# Shaping a nanobody against a Marinifilum helix-turn-helix protein

A lone tryptophan sits on a helix of the target, a helix-turn-helix domain-containing protein from Marinifilum. Around it, the binding site mixes nonpolar side chains with glutamates and lysines.

Target sequence: MIIIFIVTKATLGRDLGDHFIASYITLIIYLASIKVVNDSLFFKKSNTAKVPEKYSKSSLNESQKDKILDQLNQMMQNEEYFTNNMASLPNLSKKIGCVSHHVSQVINERLEKSFFEWMAELRVEKAKELLSQNENQNITIEELAERVGYNSKSSFNKAFKKHTSQTPTQFKNSL

Starting nanobody: DVQLVESGGGLVQPGGSLRLSCAASESSFRFFSMAWYRQGPGEQRELVAVIFSSGNTFYADSVKGRFTISRDNAKNMVYLLMSNLRPEDTAVYYCNRLDSEPWGQGTQVTVSS

Predicted starting complex, target first:
Amino acid sequence: MIIIFIVTKATLGRDLGDHFIASYITLIIYLASIKVVNDSLFFKKSNTAKVPEKYSKSSLNESQKDKILDQLNQMMQNEEYFTNNMASLPNLSKKIGCVSHHVSQVINERLEKSFFEWMAELRVEKAKELLSQNENQNITIEELAERVGYNSKSSFNKAFKKHTSQTPTQFKNSL
Amino acid sequence: DVQLVESGGGLVQPGGSLRLSCAASESSFRFFSMAWYRQGPGEQRELVAVIFSSGNTFYADSVKGRFTISRDNAKNMVYLLMSNLRPEDTAVYYCNRLDSEPWGQGTQVTVSS
């Protein structure tokens, strides 16, 4: 419907409804842009089958992407980088000796998520483990949030509920 | 979506052993807490064992000392080694991320003489 509306508007000219149509079209383009970003498969498929930009000056080859991913996994597994409350894409990129754009590209393509989404996921997974340990039976939500890298209880609770559909307390009681 | 495929179930005599396998298709598998659950006839699904990304484990009291959960992050596999099986261990066994949906088809384990 919306694509048909856009085509119709382009061919017919305008009248009193142009302000509403322009606002509506802008919203639709924005929503479509969100879908394209979420569908990182589109970008990955053009790397494998099509070569419209095979000579692109900013493209990583698959071996370089594998190396960057390995470095990222080591930082998360060995250093638990995600627990750093100052974690950022520029800081992580500097630590592994890569350009931030390439790091973001690898995360988006290989993990199909943004840097922010990946950090939140890892922090929540660590929180699940901490809540399951006997030595943490009396841990406060504030302490838990801090230990997994959140600056506030509110941000932590939001992320935890988004990823588990439960509060941290509900999760602990369900073990 | 993550696909989880359970296998390795079967018919075994009391005191026997089975090894269940779970194949995951998730590229971030090594960072997830993975679990085995079971559902006996007419029963609710219950947690059996958990393995965290750290390699630490958790077991339900009913299976502690008899079952061993393990993982192979290179192959995206989770295993449940079940030893000294009893008739009450008869159930459909499911693999999943800890406290996640949806559920796979599971693998049937029947312990019967």

All structures and binding changes here are computational predictions, not experimental observations. Numbering is sequential along each chain and follows no antibody scheme. Each mutant is compared with its parent, the best design so far.

## 1. F52L

The binder's Phe52, in CDR2, rests against target Glu129 and Ser132. Would F52L be predicted to help or hurt the interaction?

Result: Hurt, badly. No reliable binding pose emerges, and the parent stays. Leucine is still nonpolar, but may lack the flat face that suits this stretch of helix.

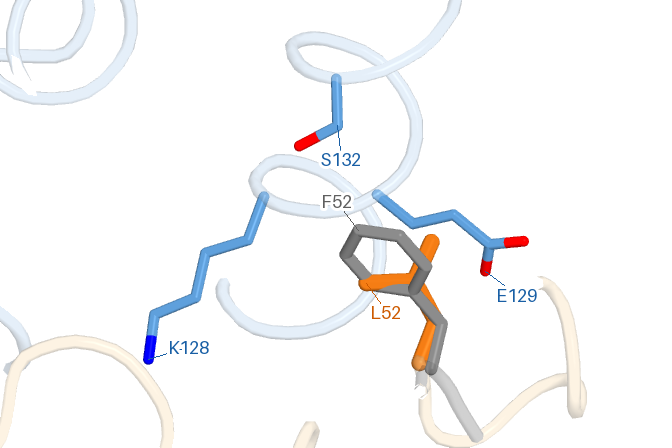
F52L overlaid on the parent's pose, with the old side chain gray, the new one orange, and target Lys128, Glu129 and Ser132 blue. These views use one predicted model apiece and draw its polar contacts as dashes; some don't hold up in repeat predictions, and the text doesn't count them.

## 2. F31R

In CDR1, the binder's Phe31 nestles among target Asn73, Met76, Gln77, Trp118 and Leu122. Briefly: F31R and predicted binding?

Result: Greatly impaired. The mutant cannot be placed with confidence and is dropped. Burying a charge among these partly nonpolar neighbours is probably costly.

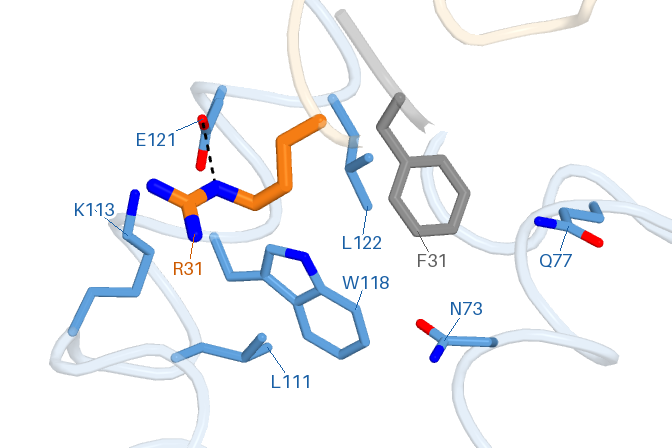
F31R amid target residues including Asn73, Gln77, Trp118 and Leu122.

## 3. S27R, F52V and D99P

Binder Ser27 hydrogen-bonds to the backbone of target Arg110, and Phe52 lies on Glu129 and Ser132. In CDR3, Asp99 touches target Phe171 and hydrogen-bonds to Ser174. What is the expected affinity change with S27R, F52V and D99P?

Result: A large decrease, so none is kept. The pose is uncertain. Valine removes a ring and proline may constrain its loop, but the effects cannot be separated.

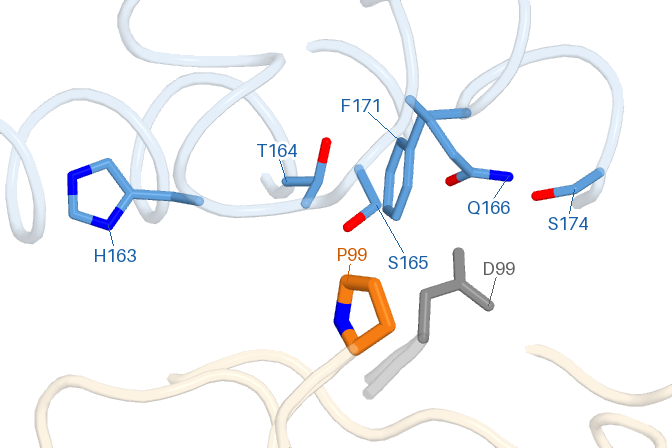
D99P near target Thr164, Gln166, Phe171 and Ser174.

## 4. F31Y, S54Y and L98G

Binder Phe31 occupies the target's Met76 and Leu122 patch, Ser54 hydrogen-bonds to target Glu129, and Leu98 leans on target Phe171. Is combining F31Y, S54Y and L98G a gain or a loss for binding?

Result: A heavy predicted loss, with no dependable pose, and the parent stands. Crowding by either tyrosine, or losing the leucine contact, could be responsible.

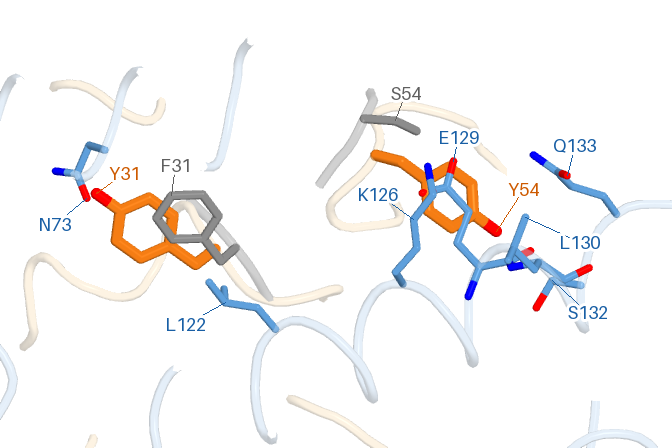
F31Y and S54Y overlaid on the parent's pose, near target Asn73, Leu122, Lys126 and Glu129.

## 5. S54K

The binder's Ser54, in CDR2, offers a hydrogen bond to target Glu129. Does S54K sacrifice binding strength?

Result: No, predicted strength improves, and this mutant becomes the parent. Lys54 forms a salt bridge with Glu80 in a target loop, which seemingly outweighs the nearby positive charge of target Lys126.

The pose also shifts. Binder Glu26 pairs with target Lys113, and Ser28 hydrogen-bonds to target Trp118. Binder Ser33 trades its bonds to Glu125 for one to Glu129, while Ser27 releases target Arg110. The benefit may therefore extend beyond the lysine itself.

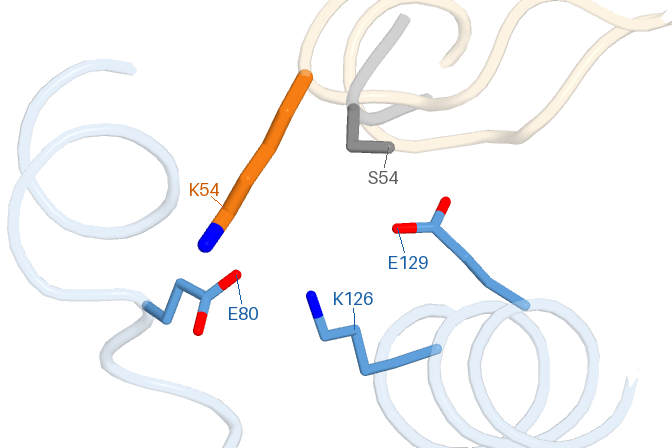
S54K with target Glu80, Lys126 and Glu129.

## 6. F32L, F58R and D99A

Binder Phe32, in CDR1, lies against target Glu121 and Glu125, while Phe58, in CDR2, has no lasting partner. Binder Asp99 meets Phe171 and Ser174. Would F32L, F58R and D99A help or hurt?

Result: Help, by prediction, and all three carry forward. Leu32 retains contact with target Glu125, Arg58 hydrogen-bonds to target Asn134 and the Ser132 backbone, and Ala99 only grazes the surface. A backbone bond to target Lys128 passes from binder Leu98 to Arg97, which loses its salt bridge with Glu121. No single mutation can claim the credit.

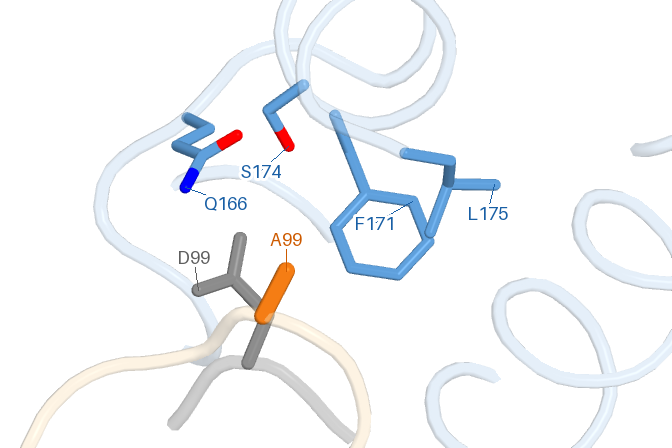
D99A with target Gln166, Phe171, Ser174 and Leu175.

## 7. R58N

Binder Arg58 hydrogen-bonds to target Asn134 and the backbone of Ser132. Briefly: R58N and predicted binding?

Result: Essentially no effect, and the parent keeps arginine. The shorter Asn58 merely brushes Asn134, suggesting that those bonds add little, perhaps because water replaces them easily.

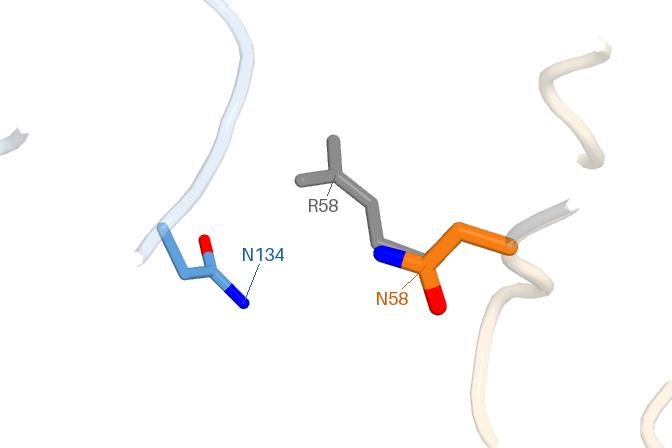
R58N beside target Asn134, with the parent overlaid on the mutant's pose.

## 8. F31L

Binder Phe31 now contacts target Asn73, Met76, Gln77 and Leu122. What is the expected affinity change for F31L?

Result: A decrease, so phenylalanine stays. Leu31 loses Asn73 but holds the rest. Binder Ser28 switches from Trp118 to Asn73, and Arg97 regains its salt bridge with target Glu121. Leucine probably suits the patch better than arginine does, yet fills it less fully than the ring.

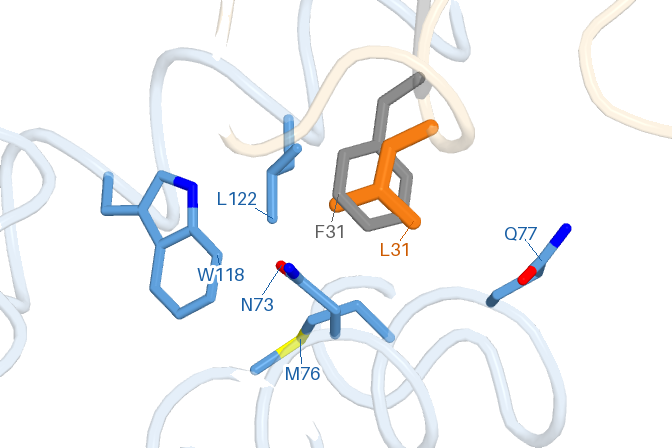
F31L with target Asn73, Met76, Gln77, Trp118 and Leu122.

## 9. A99H

Binder Ala99 skims target Gln166, Phe171 and Ser174. Would you call A99H a gain or a loss for binding?

Result: A large predicted loss, and alanine remains. His99 presses against target Phe171 and Leu175. Binder Ser27 recovers its bond to Arg110, but Arg97 loses its backbone bond to target Lys128. The added bulk may displace CDR3, though the contacts alone hardly explain so large a drop.

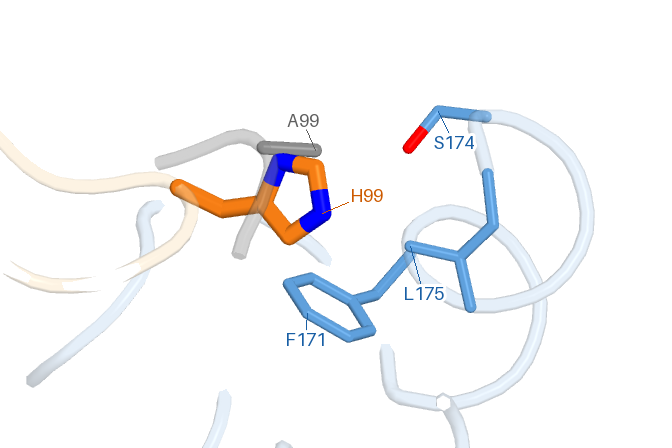
A99H with target Phe171, Ser174 and Leu175.

## 10. S28F

In CDR1, binder Ser28 hydrogen-bonds to target Trp118. Does S28F sacrifice binding strength?

Result: Yes, predicted strength falls sharply, and the mutant is set aside. Phe28 lies against target Lys113 and Glu121 instead. In CDR2, Phe52 loses target Gln133 and Arg58 loses its bond to Asn134. The ring cannot replace serine's hydrogen bond, and its size may disturb the wider fit.

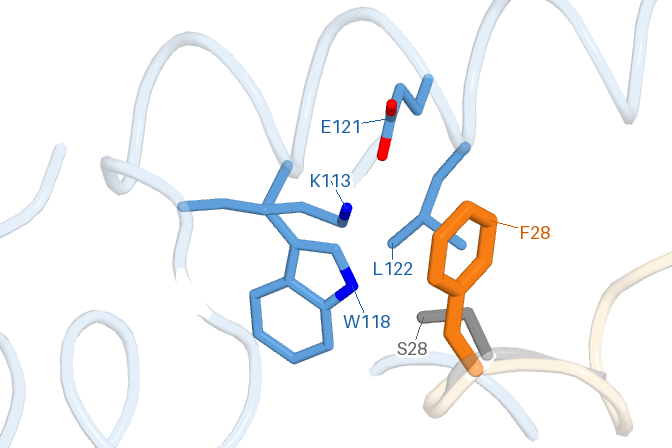
S28F with target Lys113, Trp118, Glu121 and Leu122.

## 11. S28L, F31I and S100W

Binder Ser28 bonds to target Trp118, Phe31 covers the Met76 and Leu122 patch, and Ser100, in CDR3, hydrogen-bonds to target Lys128. Would S28L, F31I and S100W help or hurt?

Result: Hurt severely, as modelled, so the parent is unchanged. The pose shifts and Leu28 takes over the patch, leaving Ile31 only Leu122. Trp100 meets target Glu121 and His163.

Binder Ser33 and Arg97 gain contacts with Glu125 and Glu121 respectively, but Glu26 loses its salt bridge and CDR2 lets go of target Gln133 and Asn134. Covering the patch from another position may misalign the binder, although no mutation is isolated here.

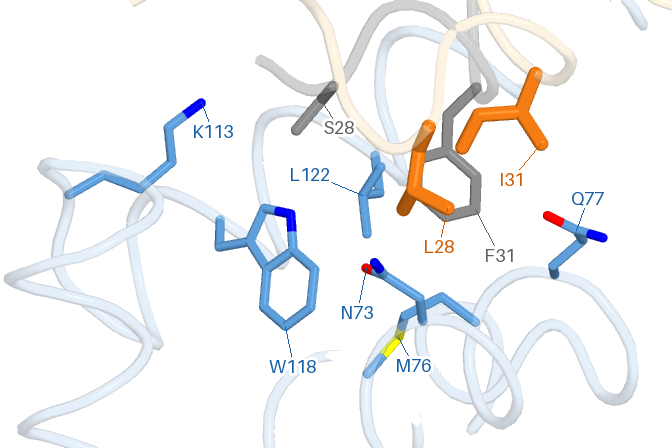
S28L and F31I with target Asn73, Met76, Gln77, Trp118 and Leu122.

## 12. S100G

Binder Ser100 makes a hydrogen bond to target Lys128. In short: S100G and predicted binding?

Result: Improved, and glycine joins the parent. Gly100 has no persistent target contact. Elsewhere, binder Ser27 settles against Leu111, and Ser33 leaves Glu129 to bond with Glu125 through both backbone and side chain. Binder Phe52 loses Gln133, and Ser53 its bond to Glu129. Glycine's small size or flexibility may let the other loops seat better.

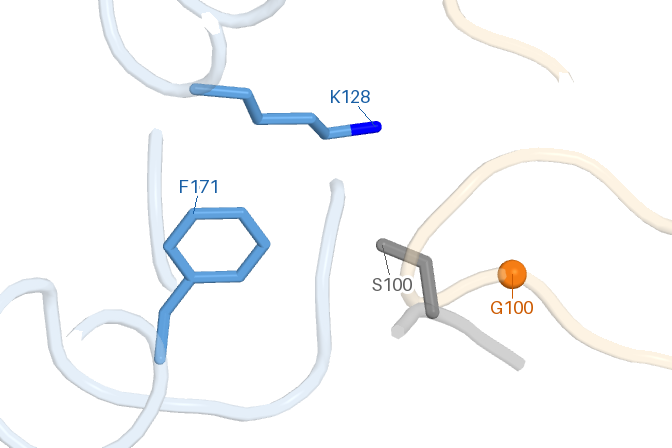
S100G with target Lys128 and Phe171.

## 13. F52Y

Binder Phe52 still rests on target Glu129 and Ser132. What affinity change is expected for F52Y?

Result: A steep decrease, without a trustworthy pose, and Phe52 is retained. Tyrosine adds only a hydroxyl, which may find neither room nor a partner. Together with F52L, this suggests a need for a plain aromatic ring.

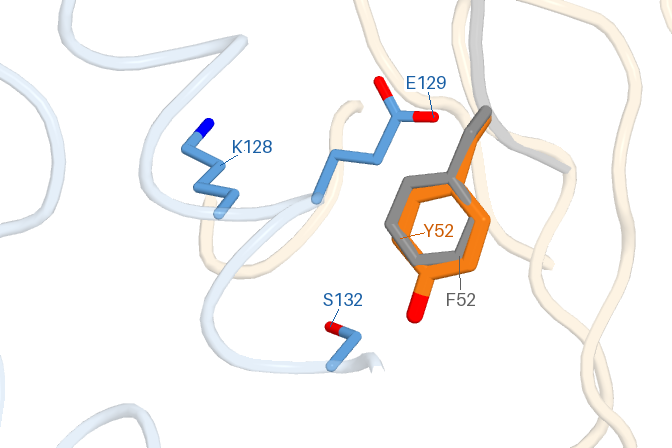
F52Y overlaid on the parent's pose, with target Lys128, Glu129 and Ser132.

## 14. S53K

Binder Ser53, in CDR2, makes only glancing contact with target Glu129. In your view, is S53K a gain or a loss for binding?

Result: A major computed loss, so serine stays. With no convincing pose, the cause is unclear. Lysine might crowd the interface or be repelled by target Lys126.

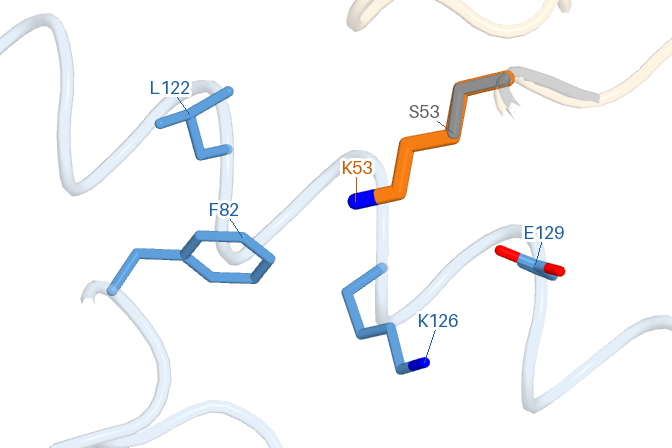
S53K overlaid on the parent's pose, with target Phe82, Leu122, Lys126 and Glu129.

## 15. A99H

In the parent carrying Gly100, binder Ala99 sits against target Thr164 and Phe171. Does A99H sacrifice binding strength in this setting?

Result: Yes, much of the predicted strength goes, and the mutation is discarded. This time the binder cannot be placed reliably. Even beside glycine, histidine appears too bulky.

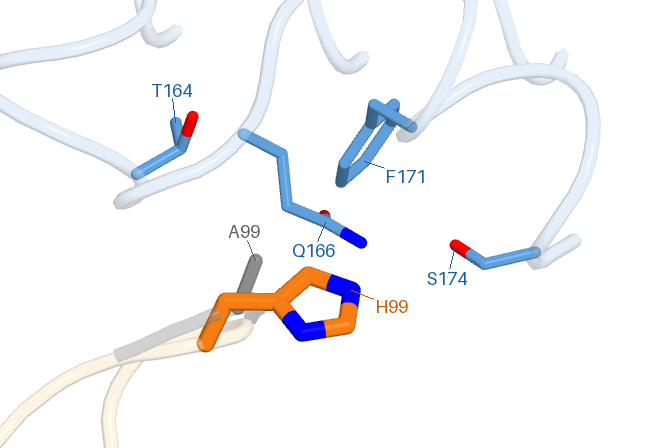
A99H with target Thr164, Gln166, Phe171 and Ser174.

## 16. S27D, F31T and F52N

Binder Ser27 touches target Leu111 and bonds to its backbone and that of Arg110. Binder Phe31 covers the Met76 and Leu122 patch, and Phe52 meets target Glu129 and Ser132. Would S27D, F31T and F52N help or hurt?

Result: Hurt greatly, in the prediction. No credible pose appears, and the parent stands. Exchanging both rings for small polar groups is a plausible cause, though the aspartate may contribute.

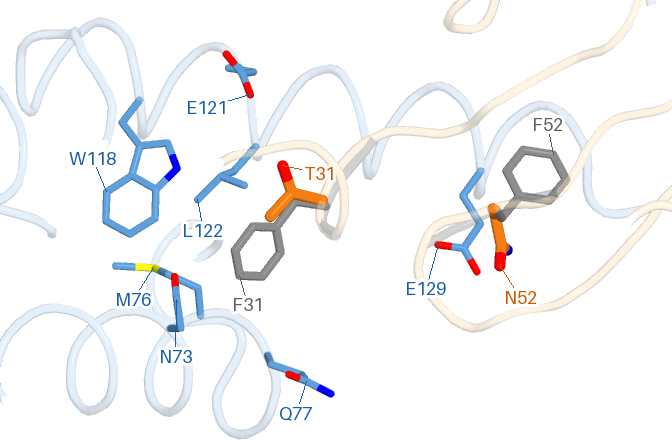
F31T and F52N overlaid on the parent's pose, near target Met76, Trp118, Leu122 and Glu129.

## What does this target want from a binder?

The best design is mutant 12, carrying F32L, S54K, F58R, D99A and S100G. It is predicted to bind far better than the starting nanobody.

Final sequence: DVQLVESGGGLVQPGGSLRLSCAASESSFRFLSMAWYRQGPGEQRELVAVIFSKGNTRYADSVKGRFTISRDNAKNMVYLLMSNLRPEDTAVYYCNRLAGEPWGQGTQVTVSS

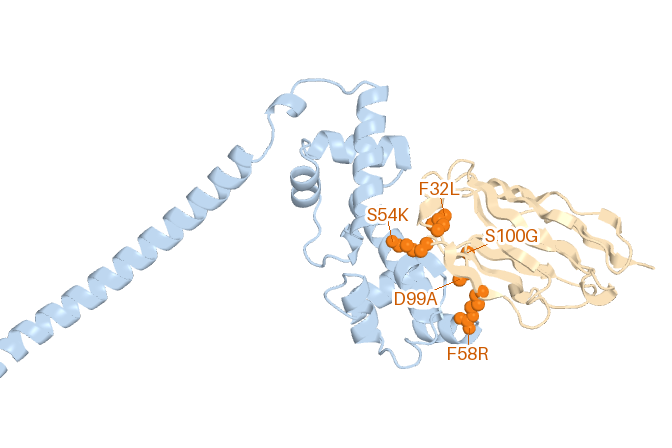
The final complex, with the target pale blue, the binder pale orange, and side chains that differ from the start as orange spheres.

The predictions favor phenylalanine at binder position 31, against target Asn73, Met76, Gln77 and Leu122, and at 52, against Glu129 and Ser132. They also favor lysine at 54, within reach of target Glu80.

Polar contacts surround these anchors. Binder Glu26 and Ser28 engage target Lys113, Ser27 holds the backbone of target Arg110 and Leu111, and Ser33 bonds to target Glu125. In CDR3, Leu98 and a small Ala99 meet target Phe171, followed by glycine at 100. Binder position 58 accepts arginine or asparagine about equally.

The predictions argue against replacing either anchoring ring, even conservatively, and against bulk at binder positions 28 and 99 or lysine at 53.